Scientist: The target is an HTH LytTR-type domain-containing protein from Enterobacterales: MAESGFISLELSRSQAPVTISKTAILFAEADNDTPESTHLHCVGGITHTVNGVFNDIAELLPRFIKTHRRDNGQPAVAIHDWNVSYIEKGNDASAVVYFTESGSSITVRESYEDIIAKFHAL

The starting binder is a nanobody: QVQLVESGGALVQPGGSLRLSCAASGRTSDIDSMRWYRQAPGKEREWVAYISSRTGRTLYEDSVKGRFTISRDDARNTVYLQMNSLKPEDTAVYYCAAYVYDDDSIFDYWGQGTQVTVSS

The predicted pose of the binder on its target:
């Protein structure tokens, strides 16, 4: 919904309601073990684990690209472009996506050229 | 709060084996998963292996599949990395990391690392 800047979800552990600002979300990450859960990595180093299959949760973001992070079991991630500051070439056909929040970045298992093509296609 | 301490790093010859340990202390019942990373000189830290504390599911980076095995001992709150058929490119500082719940949020905790050197 274009008029809402918030997403209302349920926390996976407690099942309690949570309402999260879309601008606070840096990226969504598929859970390696529980397909019914998704990790929302937010500003301030806070990660919420919410009920929802990764693909469904990713579609709640207004603009995103899908790729895989290079670490932590290389799960699927959806990167919300609102908080992306710049992108650099990484080692071994990877890219590093830097967020506007200082010191915050993610390395993805996809080449710089492929990642920038995805962001330009949004 | 969780503290992680790695041990077992050593100098070994190519083709050799080594077992790393990562002992966890503190709020260990809140650990969601444990992971091994490594960082070779002049290279980025890279993920090596993962084990779920909930199910025991394991995942491995492609270059170590079939050679490395991650396992856990819940009674000792310790995770192991058995490294077989070691190669010079396995030379690195190995780090243990954990995702730990604080209420409904997950936070990263890291050990200080242990050096593994594979050299003839």

Where does it sit?

Colleague: Its CDR2 and framework meet the target's loops around D33 and N72, while CDR3 reaches target R13 and the strand carrying T47. Numbering is sequential along each chain, without an antibody scheme. All structures and binding outcomes here are computed predictions, not measurements.

Scientist: What does the first step, S52R/Y99F, do?

Colleague: It is predicted to diminish binding sharply. Phenylalanine lacks the hydroxyl that lets Y99 hydrogen-bond to target N72, and arginine may crowd target D33. The variant cannot be placed reliably, so these are inferences.

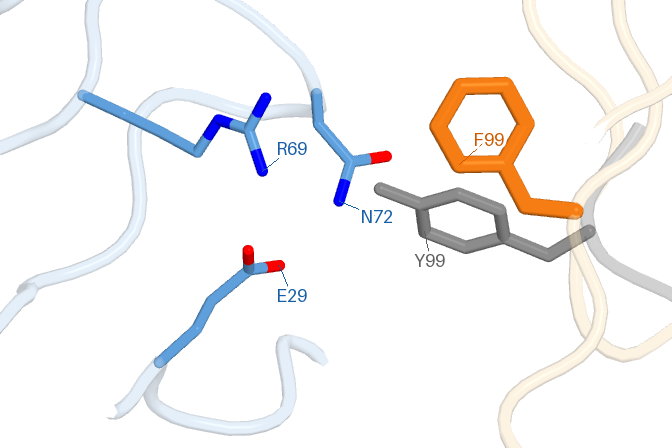
Y99F overlaid on the earlier pose near target R69 and N72, with the old side chain gray, the new orange and target residues blue. These views use one predicted model apiece and draw its polar contacts as dashes; the text counts only contacts that most of the models share.

Scientist: And R35T/D104E?

Colleague: That is expected to reduce affinity. R35 only grazes target N72, but D104 rests against target L11 and hydrogen-bonds to target S14. The new geometry is uncertain; glutamate may be too long.

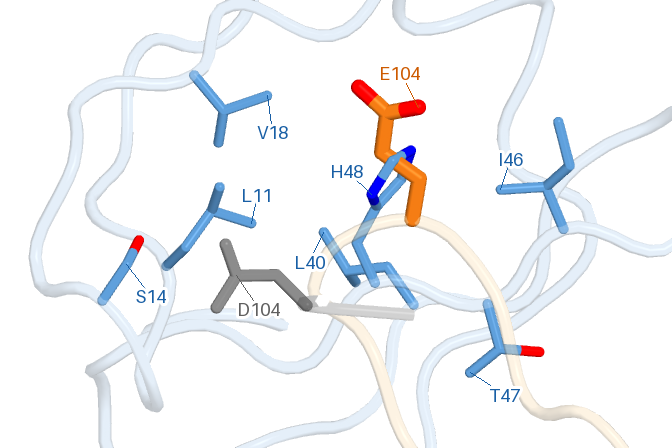
D104E overlaid on the earlier pose near target L11 and S14.

Scientist: What about R54L/F107H?

Colleague: It is predicted to bind far more weakly, with no dependable pose. Leucine cannot reproduce R54's salt bridges to target D31 and D33. F107 only brushes target G45, though its replacement may also contribute.

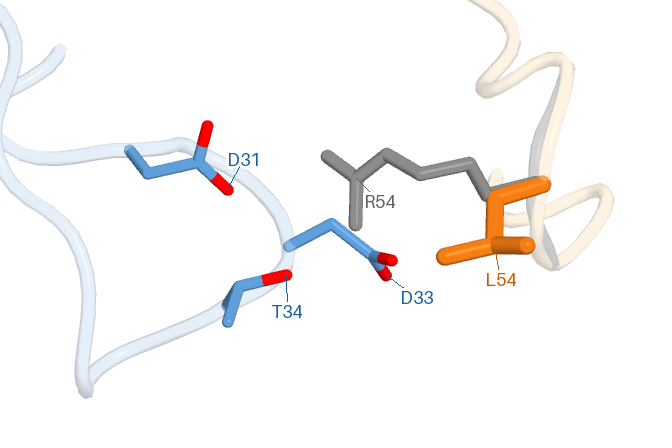
R54L overlaid on the earlier pose near target D31, D33 and T34.

Scientist: How does Y101A/S105K fare?

Colleague: It is expected to be a weaker binder. Alanine removes the ring lying against target R13, while lysine brings charge to a position beside hydrophobic target I46. Where they settle is unclear.

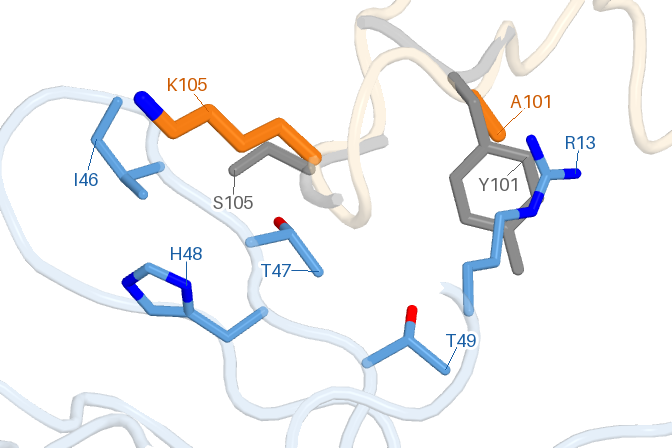
Y101A/S105K with target R13, I46 and H48.

Scientist: And Y99V/Y101V?

Colleague: Expected affinity drops steeply. The pose is unresolved, but valines are probably too short to replace the tyrosine contacts with target N72 and R13.

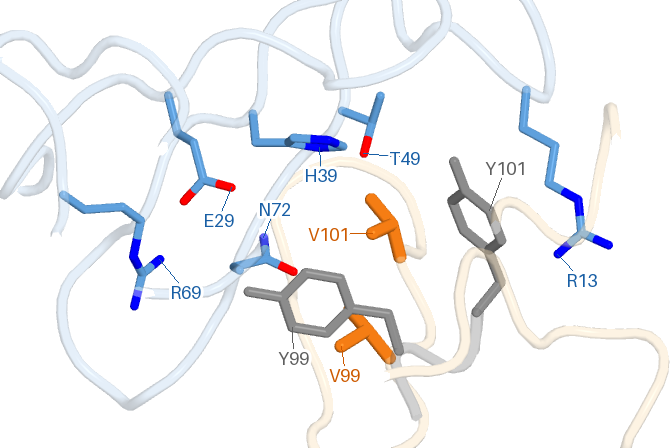
Y99V/Y101V overlaid on the earlier pose near target R13 and N72.

Scientist: What happens with Y50R/D104S?

Colleague: It is predicted to diminish binding greatly, leaving the start as the current lead. Y50's ring against target N32 disappears, and serine may not reach target S14, though no trustworthy structure shows this.

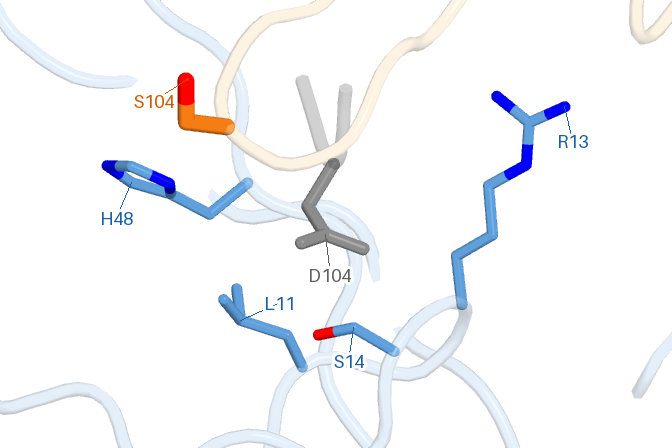
D104S overlaid on the earlier pose near target L11 and S14.

Scientist: And D103G/S105I?

Colleague: It is predicted to bind far more tightly and becomes the current lead. Where serine skimmed the strand, I105 nestles against target I46 and H48, plausibly burying hydrophobic surface. G103 keeps the backbone hydrogen bond to target R13, which needs no side chain. Binder Y37 and Y101 also gain hydrogen bonds to target D71 and T49, respectively. Neither replacement can be credited alone.

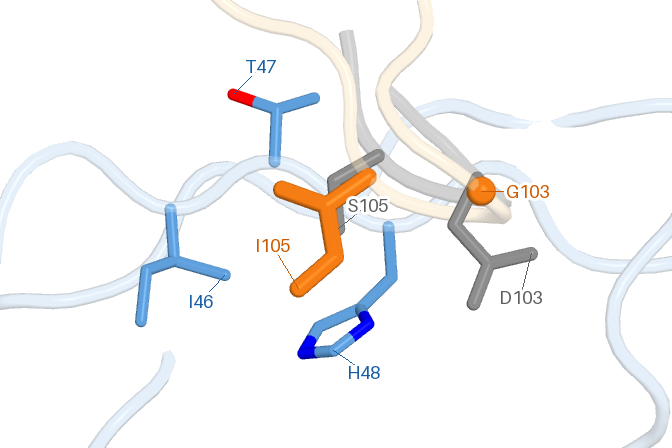
D103G/S105I with target I46, T47 and H48.

Scientist: What about T55K/I106L?

Colleague: This is expected to enhance affinity, and both replacements join the current lead. L106 keeps the backbone pairing with target T47 and adds packing there, perhaps because leucine branches farther from the backbone. K55 lies against target D33, as threonine did, and hydrogen-bonds to its backbone; positive charge may suit that acidic loop. Binder R57 loses its packing against the same aspartate.

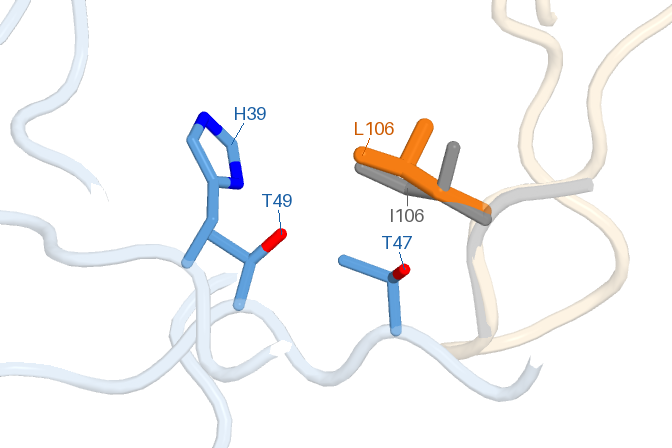
I106L with target H39, T47 and T49.

Scientist: How about Y101R/L106I?

Colleague: It is expected to be a much weaker binder than the current lead, and its placement is uncertain. Arginine replaces a ring contacting target R13 and T49 and may be repelled by the former. Restoring isoleucine may forfeit packing against target T47.

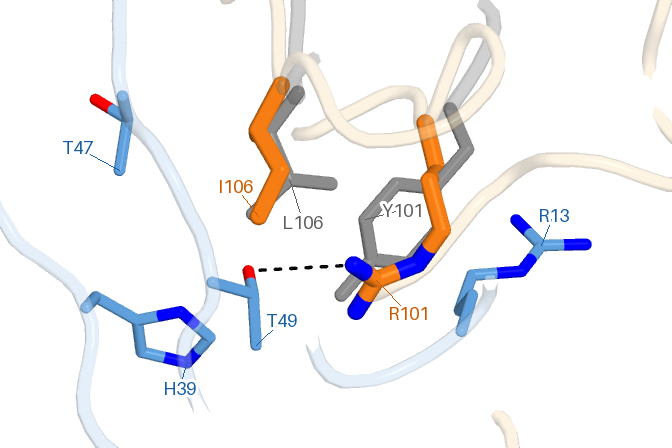
Y101R/L106I with target R13, T47 and T49.

Scientist: And S52K/L106H?

Colleague: Predicted binding diminishes sharply, without a reliable pose. In the current lead, S52 hydrogen-bonds to target D33, where lysine may be too large. Polar histidine may fit target T47 less well than leucine.

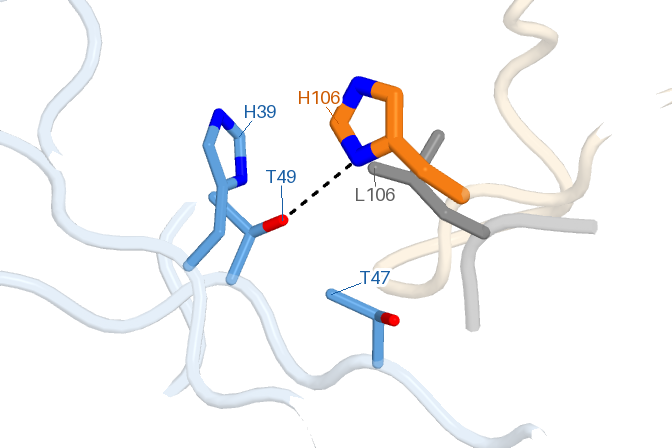
L106H with target H39, T47 and T49.

Scientist: What does R54K/D104E do?

Colleague: It is expected to reduce affinity greatly, despite preserving both charges. The new contacts are unknown, but the hydrogen bonds from R54 to target T34 and from D104 to target S14 may depend on exact shape and reach.

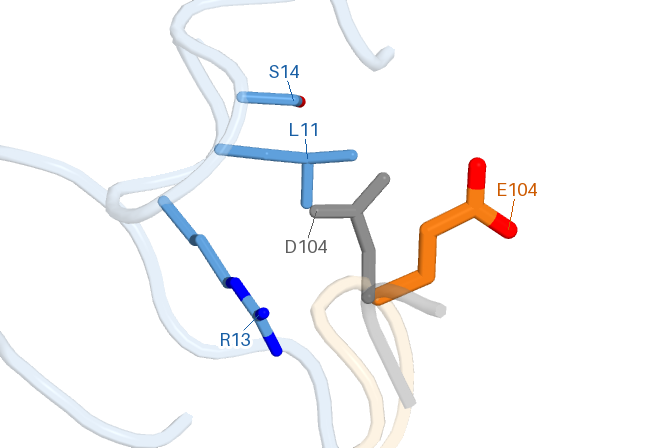
D104E with target L11, R13 and S14.

Scientist: And Y50Q/L59I?

Colleague: That is predicted to bind much more weakly. Both original side chains press against target N32; both replacements lose it and only graze nearby loop residues. New hydrogen bonds to target N72 elsewhere apparently cannot compensate.

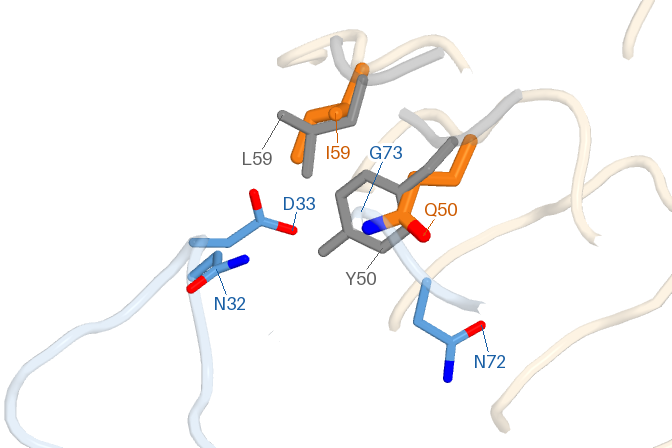
Y50Q/L59I with target N32, N72 and G73.

Scientist: How does S52Y/R57N fare?

Colleague: It is expected to be a far weaker binder. Y52 trades serine's hydrogen bond to target D33 for packing, and N57 bonds to that aspartate instead of target N32's backbone. Binder Y50 and L59 lose their packing on target N32, suggesting that added bulk displaces CDR2.

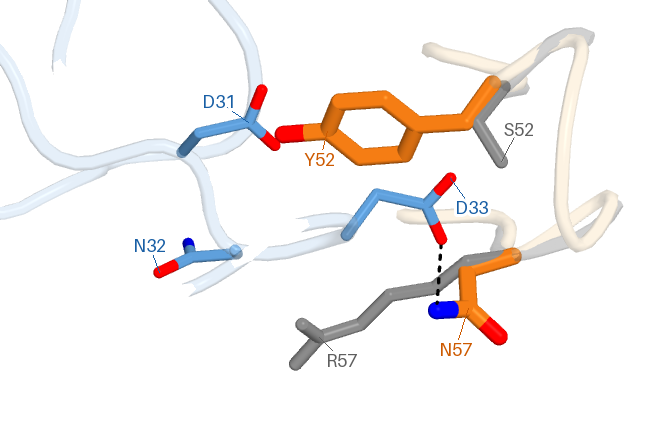
S52Y/R57N with target D31, N32 and D33.

Scientist: What about S52E/I105L?

Colleague: Expected affinity falls greatly. E52 puts negative charge beside target D33, probably replacing a hydrogen bond with repulsion. L105 only skims target I46, so isoleucine's shape may matter beyond its hydrophobicity.

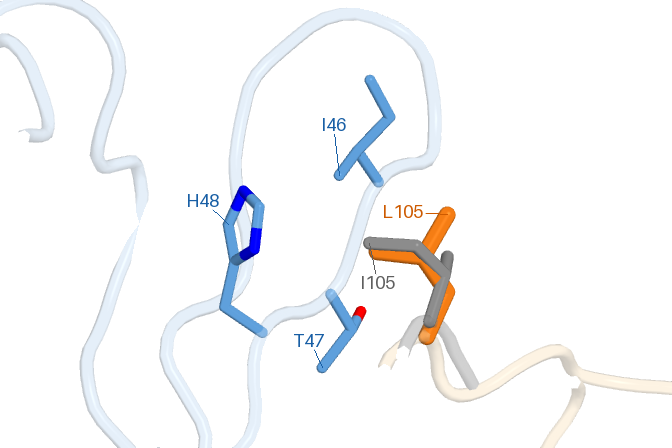
I105L with target I46, T47 and H48.

Scientist: And L59F/L106Y?

Colleague: This step is predicted to diminish binding severely. F59 retains leucine's contacts with target N32 and G73. Y106 leans on target H39 and T47 but loses the backbone hydrogen bond to the latter, a plausible cost despite bonds gained elsewhere.

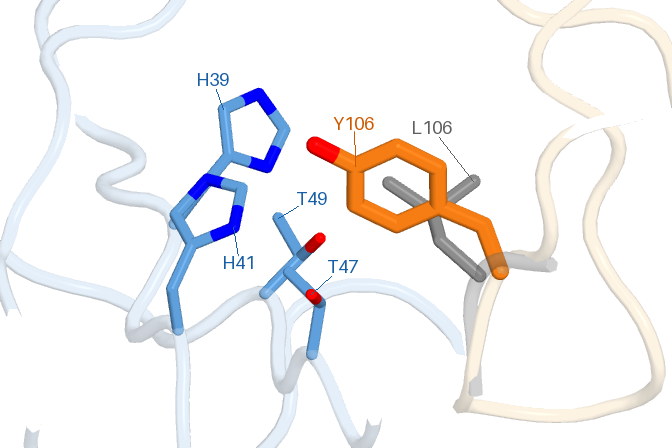
L106Y with target H39, H41 and T47.

Scientist: What happens with L59T/Y101F?

Colleague: It is predicted to bind more weakly. F101 preserves the packing against target R13 and T49 but loses tyrosine's hydrogen bond. T59 keeps target G73 and loses target N32. Either loss could matter.

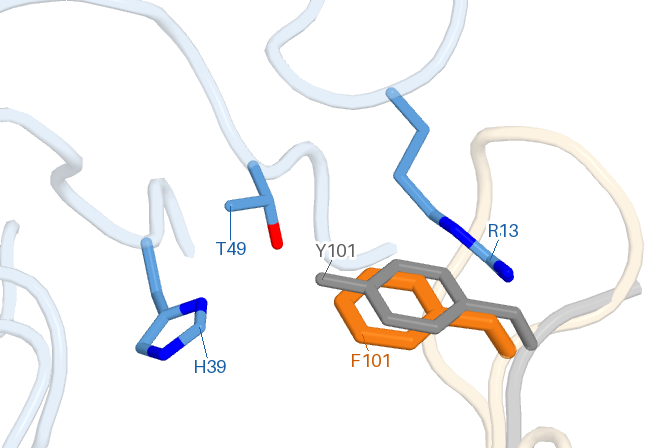
Y101F with target R13, H39 and T49.

Scientist: And Y50H/R54F?

Colleague: That is expected to reduce affinity sharply. No pose is convincing, but histidine may cover target N32 and N72 less well than tyrosine, and phenylalanine's side chain cannot hydrogen-bond to target T34.

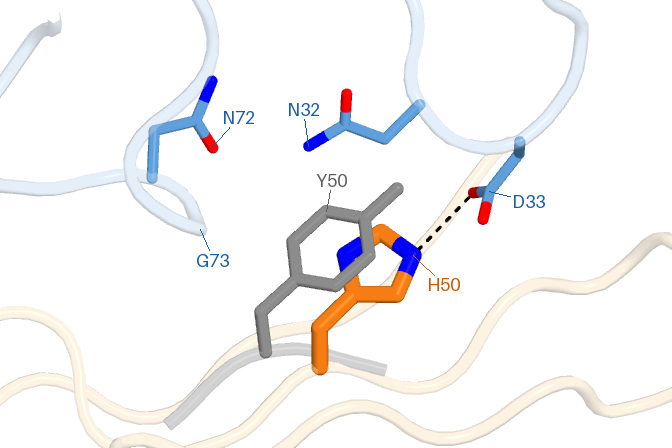
Y50H with target N32, N72 and G73.

Scientist: How about Y101Q/I105Q?

Colleague: It is expected to be a much weaker binder, with an uncertain arrangement. Flexible, polar glutamines probably substitute poorly for the ring against target R13 and the hydrocarbon against target I46.

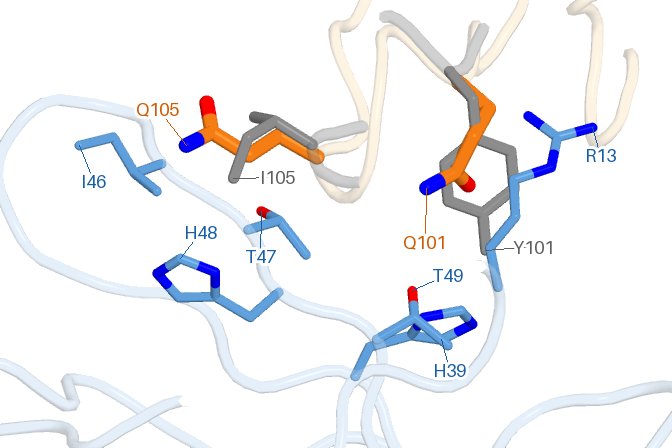
Y101Q/I105Q with target R13, I46 and T49.

Scientist: Which design is best overall?

Colleague: The one carrying T55K/D103G/S105I/I106L. It is predicted to bind far more tightly than the start, with moderate confidence in its modelled interface. Its sequence is: QVQLVESGGALVQPGGSLRLSCAASGRTSDIDSMRWYRQAPGKEREWVAYISSRKGRTLYEDSVKGRFTISRDDARNTVYLQMNSLKPEDTAVYYCAAYVYDGDILFDYWGQGTQVTVSS

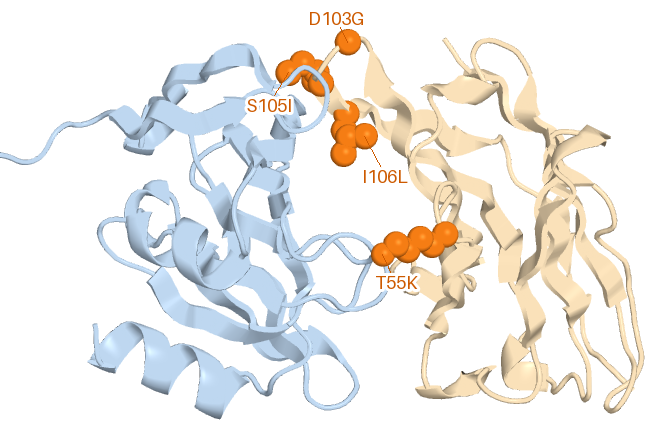
The final complex, with the target pale blue, the binder pale orange and side chains differing from the start as orange spheres.

Scientist: What does this target want from a binder?

Colleague: Replacements come in pairs, so individual preferences are inferred. In CDR3, the predictions favor hydrophobic I105 against target I46 and L106 against target T47, with the backbone pairing intact. They favor tyrosine at 101 for target R13 and T49, short, acidic D104 for target S14, and Y99 against target N72. Glycine suffices at 103.

In CDR2, they favor small, polar S52 and basic hydrogen-bonding residues at 54, 55 and 57 along the target's acidic loop, with Y50 and L59 covering target N32. Framework Y37 and W47 meet target D71, while binder E46 and D62 form salt bridges with target R70 and R109, though no step varies those framework positions.

The predictions argue against bulk or negative charge at 52, glutamate at 104, polar side chains at 105, rings at 106, and giving up the tyrosines at 50, 99 and 101.